The target is a cupin type-2 domain-containing protein from an unclassified Bosea, and the sequence shown may be one domain of it.

Target sequence: MRVIQPNSELEKWREGVLTSMRISAVVGSHQLCIFEQLCQPGLGAPMHAHTVEEILEVVEGQAEIRIEDEVMSVLPNQSVIVPAGSRHGFTNSGAGTLKVRATLASPVFEASYDDSEEVKRRYSPDAPP

Starting nanobody, numbered sequentially along the chain: QVQLQESGGGLVQAGGSLRLSCAASEHVAIGQPMGWFRQAPGKEREFVAAIVGPGDSTYYADSVKGRFTISRDNAKRTQYLQMSSLKPEDTAVYYCAALVQFSLKTGEVRDAYWGQGTQVTVSS

All structures and effects on binding described here are computed predictions, not measurements.

## Step 1: Q32I

The binder's Q32, in CDR1, hydrogen-bonds to target Q62 and S73. After Q32I, predicted binding remains comparable, and the starting design stays the incumbent. Isoleucine only grazes those residues, and binder P33 leaves target E64, but the backbone of binder I30 gains a hydrogen bond to Q62. That new bond may offset the losses.

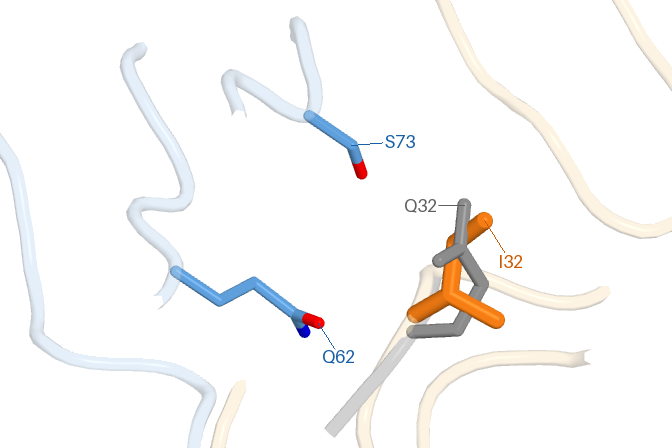
Q32I beside target Q62 and S73, with the old side chain in gray, the new one in orange and target residues in blue. Each close-up shows one of several predicted models, with close polar atoms joined by dashes; the text follows the consensus of the predictions, so the two can differ.

## Step 2: F102L

In CDR3, F102 makes a backbone-to-backbone hydrogen bond with V71, in a target strand, and also packs against it. With F102L, the predicted verdict is no real change, so the incumbent stands. Leucine keeps the backbone bond and gives up the packing, which suggests that the aromatic ring is dispensable.

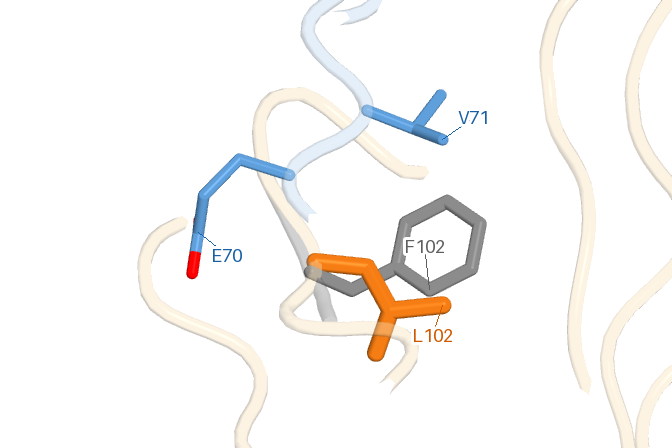
F102L with target E70 and V71.

## Step 3: S103A

The binder's S103, in CDR3, is only in marginal contact with target D69 and E70. If S103A is introduced, binding is expected to weaken, and serine is retained. Alanine sits just as lightly against these residues, so the contacts do not explain the loss. Serine may help the loop hold its shape.

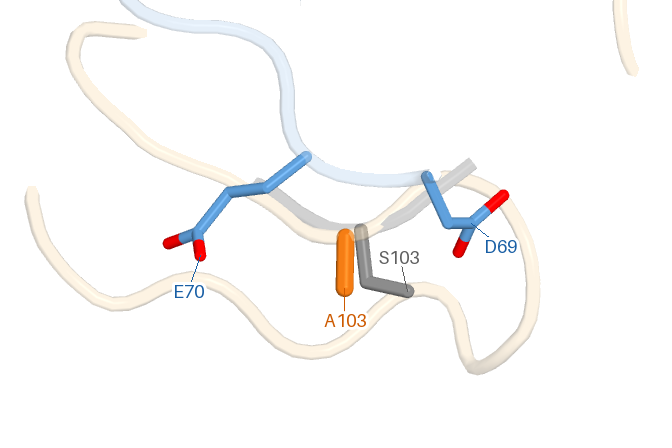
S103A with target D69 and E70.

## Step 4: F102Y

This replacement adds a hydroxyl to the binder ring that rests on target V71. Carrying F102Y, the modelled complex appears far less stable than the incumbent, which stays. Tyrosine keeps both the backbone bond and the packing, but contacts fail elsewhere: binder Q32 and G53 lose their hydrogen bonds to target Q62 and E64, and binder P54 leaves target T91. The longer, more polar side chain probably shifts the binder enough to loosen CDR1 and CDR2.

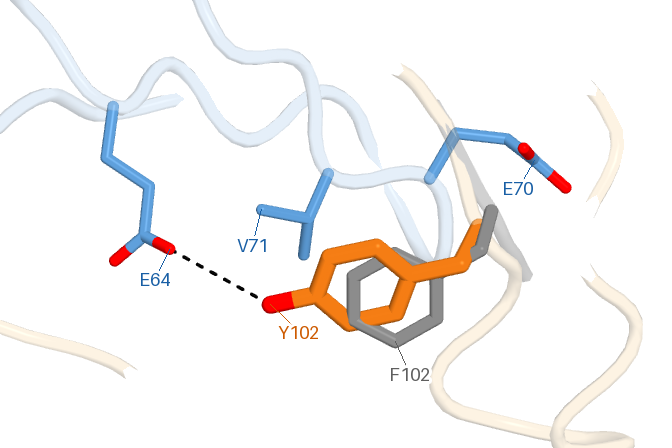
F102Y with target E64, E70 and V71.

## Step 5: Q101Y

Q101, in CDR3, hydrogen-bonds to target E70 and lies against target M72. Where Q101Y is made, predicted affinity slips, and the replacement is dropped. Tyrosine packs against both residues but makes no hydrogen bond to E70. A ring seems a poor exchange for an amide that can donate a hydrogen bond to this acidic residue.

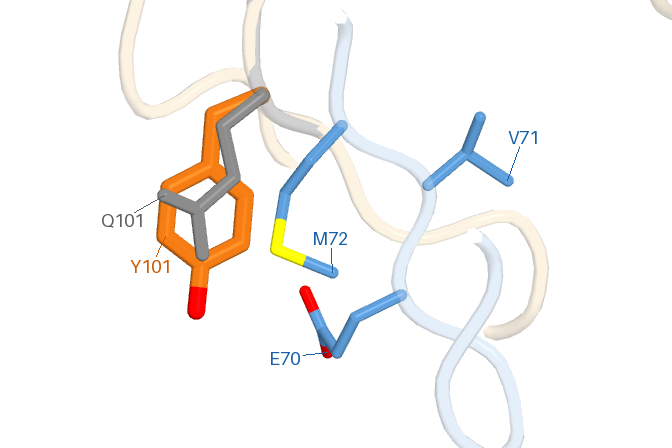
Q101Y with target E70, V71 and M72.

## Step 6: V100A

The binder's V100, in CDR3, pairs its backbone with that of target S73. Swap in V100A and the design is predicted to be a much weaker binder, so valine stays. The variant has no reliable pose from which to read contacts. Valine favors an extended backbone more than alanine does, and it may be holding CDR3 in the shape needed to lie along the target strand.

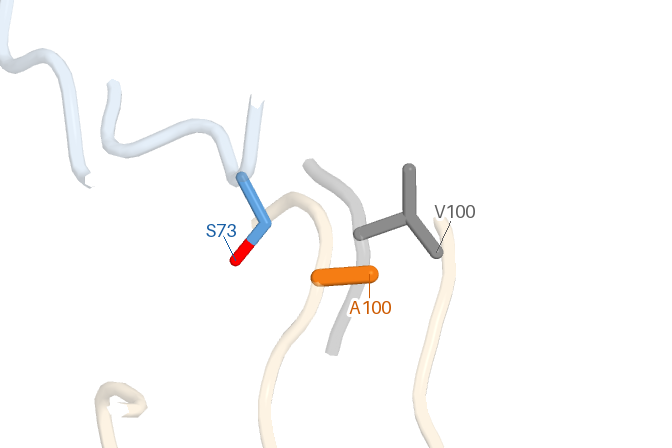
V100A with target S73.

## Step 7: F102I

Here a branched aliphatic side chain replaces binder F102, which meets target V71 through both backbone and ring. Predicted binding improves after F102I, and this design becomes the incumbent. Isoleucine keeps the backbone bond and, like leucine, loses the packing, so the contacts do not account for the gain. Its branch at the beta carbon may suit a strand-like backbone, while it retains the hydrophobic bulk of leucine.

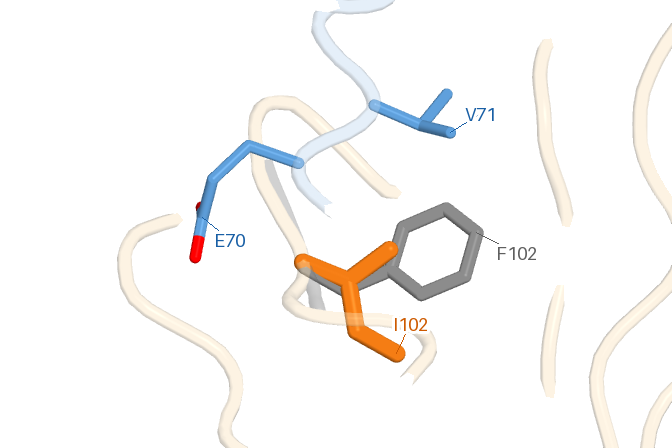
F102I with target E70 and V71.

## Step 8: S103K

This replacement puts a positive charge at binder position 103, where serine just brushes the target's acidic D69 and E70. With S103K, the computed verdict is impairment, and the incumbent is unchanged. Lysine packs against E70 without forming a salt bridge. Binder Q101 also gains packing there, while binder R110 loses it. Lysine may be crowding an already occupied residue, though the loss with alanine points to something useful in serine itself.

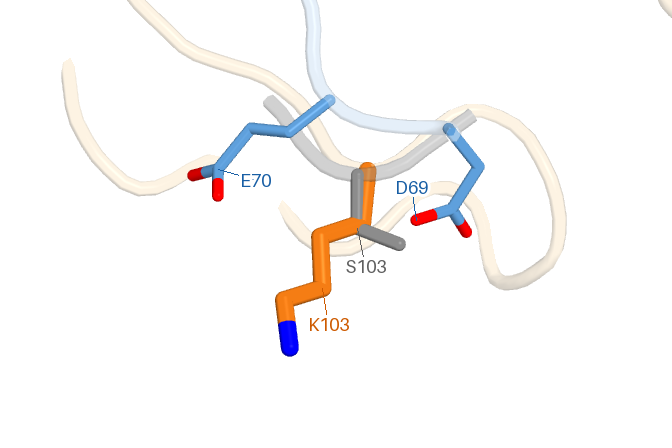
S103K with target D69 and E70.

## Step 9: L104K

In the incumbent's CDR3, L104 makes a backbone-to-backbone hydrogen bond with target D69 and packs against target V71. If L104K is introduced, binding is predicted to weaken sharply, so leucine is kept. No dependable pose emerges for the variant. Despite the acidic residues nearby, this side chain faces a valine, and a charged group is probably a poor substitute for the hydrophobic cover that leucine provides.

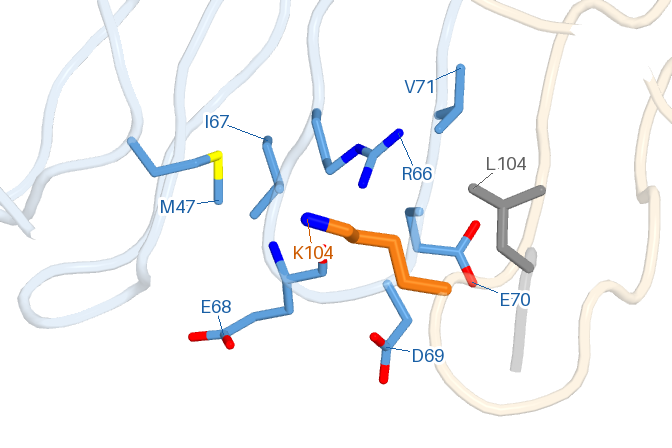
L104K laid onto the earlier design's pose, with target M47, R66, I67, E68, D69, E70 and V71.

## Step 10: L104T

The same binder leucine, bonded to target D69 and resting on V71, now gives way to a small polar residue. Carrying L104T, the predicted complex appears much less stable than the incumbent, and the replacement is discarded. Threonine keeps the backbone bond and adds a hydrogen bond to the D69 backbone, but it no longer packs against V71. Together with the lysine result, this suggests that hydrophobic reach matters more here than an extra polar contact.

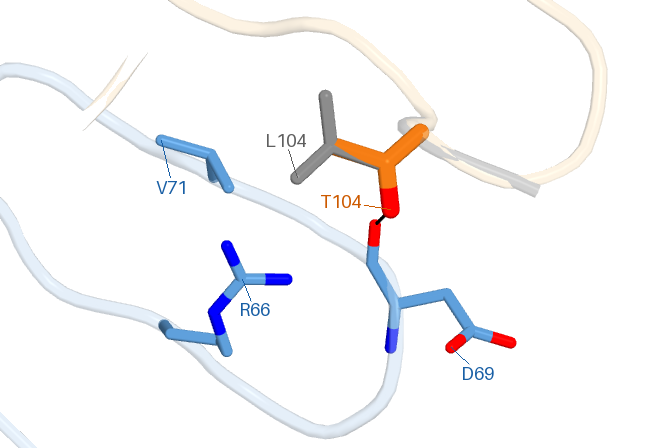
L104T with target R66, D69 and V71.

## Step 11: L99I

The binder's L99, near the start of CDR3, hardly touches target S73. Where L99I is made, predicted affinity climbs, and the new incumbent carries L99I/F102I. Isoleucine is equally peripheral, so no new contact explains the result. A beta-branched residue may steady the extended stretch that leads into binder V100.

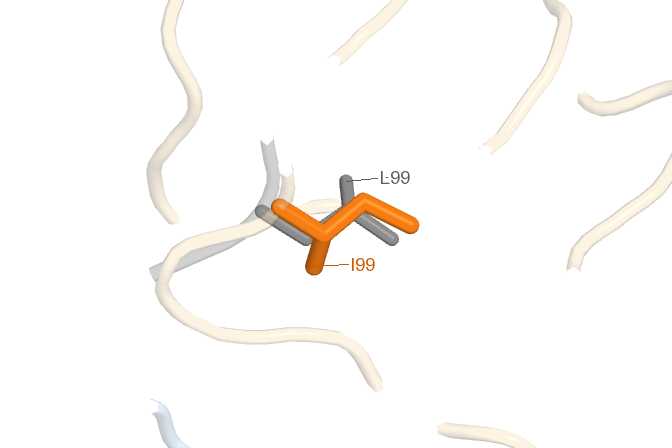
L99I, with no target residue close enough to be drawn.

## Step 12: G53R

G53, in CDR2, hydrogen-bonds through its backbone to target E64. Swap in G53R and the modelled design ends up a far weaker binder, leaving the incumbent in place. The backbone bond survives, but arginine gains no salt bridge with E64, and binder P54 loses its packing against target G42 and T91. The long, charged side chain appears to displace its neighbor while supplying nothing in return.

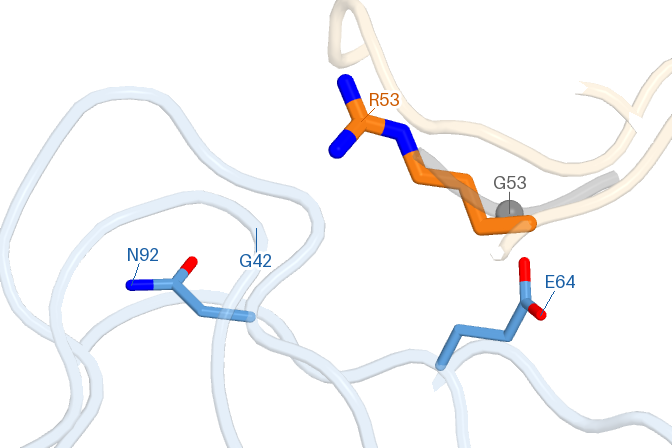
G53R with target G42, E64 and N92.

## Step 13: Q101S

This replacement shortens the binder glutamine that hydrogen-bonds to target E70 and packs against M72. Predicted binding deteriorates after Q101S, so glutamine remains. Serine makes only glancing contact with target E70, V71 and M72. Binder R110 also loses its packing against E70, and binder P33 moves from target E64 to S73. Since tyrosine and serine both forfeit the E70 hydrogen bond, the position probably needs a donor with glutamine's reach and flexibility.

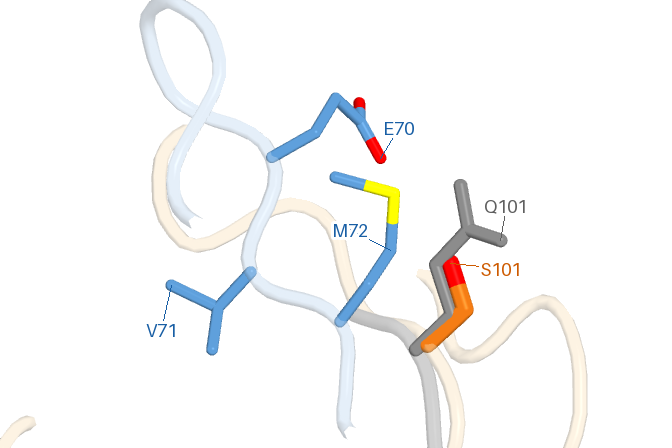
Q101S with target E70, V71 and M72.

## Step 14: I102V

The incumbent's I102 pairs with the backbone of target V71, and valine is shorter by one carbon. With I102V, the predicted verdict is impairment, and isoleucine stays. The backbone bond is unchanged, so the contacts give no explanation. Valine is also beta-branched, which means branching alone is not enough. The series at this position suggests that isoleucine offers the most suitable combination of shape and hydrophobic volume.

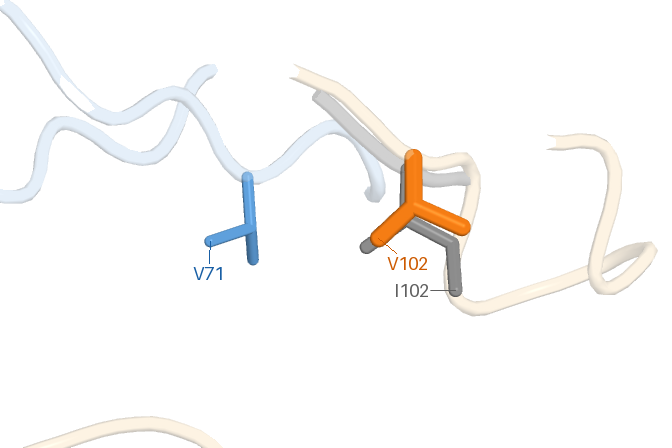
I102V with target V71.

## Step 15: G53Y

An aromatic side chain now goes onto binder G53, whose contact is the backbone hydrogen bond to target E64. If G53Y is introduced, binding is expected to improve, and the incumbent becomes G53Y/L99I/F102I.

Tyrosine packs against target M47, E64, R66, G89, F90 and T91. It hydrogen-bonds to the backbone of target A45 and M47, and its own backbone bonds to E64 and R66. Binder V52 gains packing against target V71, as does binder L104 against target D69. Binder P54 leaves G42 and T91, as it does with arginine, and binder R110 loses its packing against E70. The likely difference from arginine is that tyrosine repays these losses: its flat ring fills a pocket that glycine leaves empty, and its hydroxyl finds backbone partners in the adjoining loop.

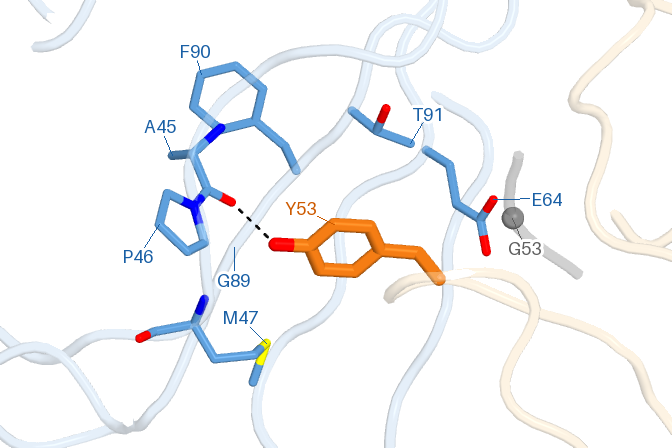
G53Y with target A45, P46, M47, E64, G89, F90 and T91.

## Step 16: Q32W

In the incumbent, binder Q32 hydrogen-bonds to target Q62. Carrying Q32W, the computed complex appears far less stable, and the replacement is not kept. Tryptophan packs against target Q62, S73 and L75, and the backbone of binder I99 gains a hydrogen bond to S73. However, the hydrogen bond to Q62 is gone, binder G31 loses its backbone pairing with target S93, and binder Y53 no longer packs against target R66. Isoleucine is tolerated here in the starting design, so the likelier problem is bulk that pushes CDR1 out of position.

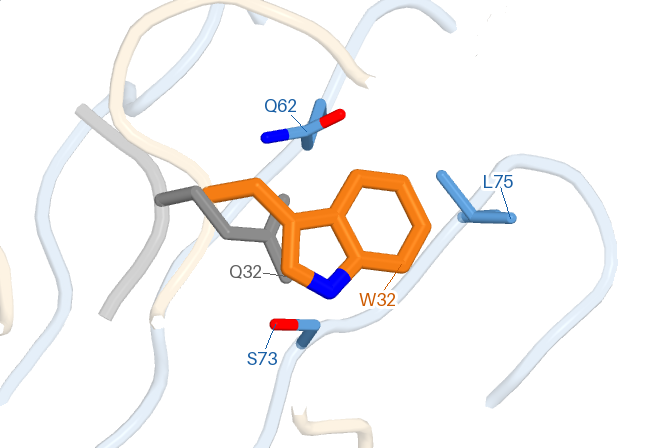
Q32W with target Q62, S73 and L75.

## The final design

The best design overall carries G53Y/L99I/F102I. It is predicted to bind far better than the starting nanobody, and its interface is modelled with confidence.

Final sequence: QVQLQESGGGLVQAGGSLRLSCAASEHVAIGQPMGWFRQAPGKEREFVAAIVYPGDSTYYADSVKGRFTISRDNAKRTQYLQMSSLKPEDTAVYYCAAIVQISLKTGEVRDAYWGQGTQVTVSS

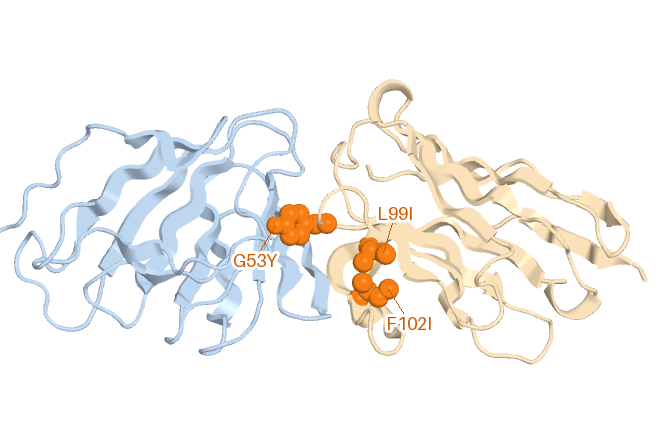
The final complex, with the target in pale blue, the binder in pale orange and the side chains that differ from the start as orange spheres.

## What this target wants

The predictions favor a CDR3 that runs along the target from D69 to S73, with the backbones of binder positions 100, 102 and 104 paired to target S73, V71 and D69. They prefer isoleucine at 99 and 102 and valine at 100, probably to support that extended shape. Position 104 wants a hydrophobic side chain long enough to cover target V71. Glutamine is preferred at 101, where it reaches target E70 and M72, and serine at 103. Binder K105 against target D69 and the salt bridge from binder R110 to target E70 complete this edge, though neither is tested by replacement.

In CDR2, the predictions favor tyrosine at 53, packed between target M47, E64, R66 and the G89 to T91 strand, with hydrogen bonds to the backbone of A45 and M47. In CDR1, they favor a moderate-sized residue at 32 that leaves binder G31 paired with target S93.

The replacements predicted to cost most are tryptophan at 32, arginine at 53, alanine at 100, tyrosine at 102, and lysine or threonine at 104. The target's acidic residues are not in themselves a reason to add positive charge, since every such replacement tried lowers predicted binding.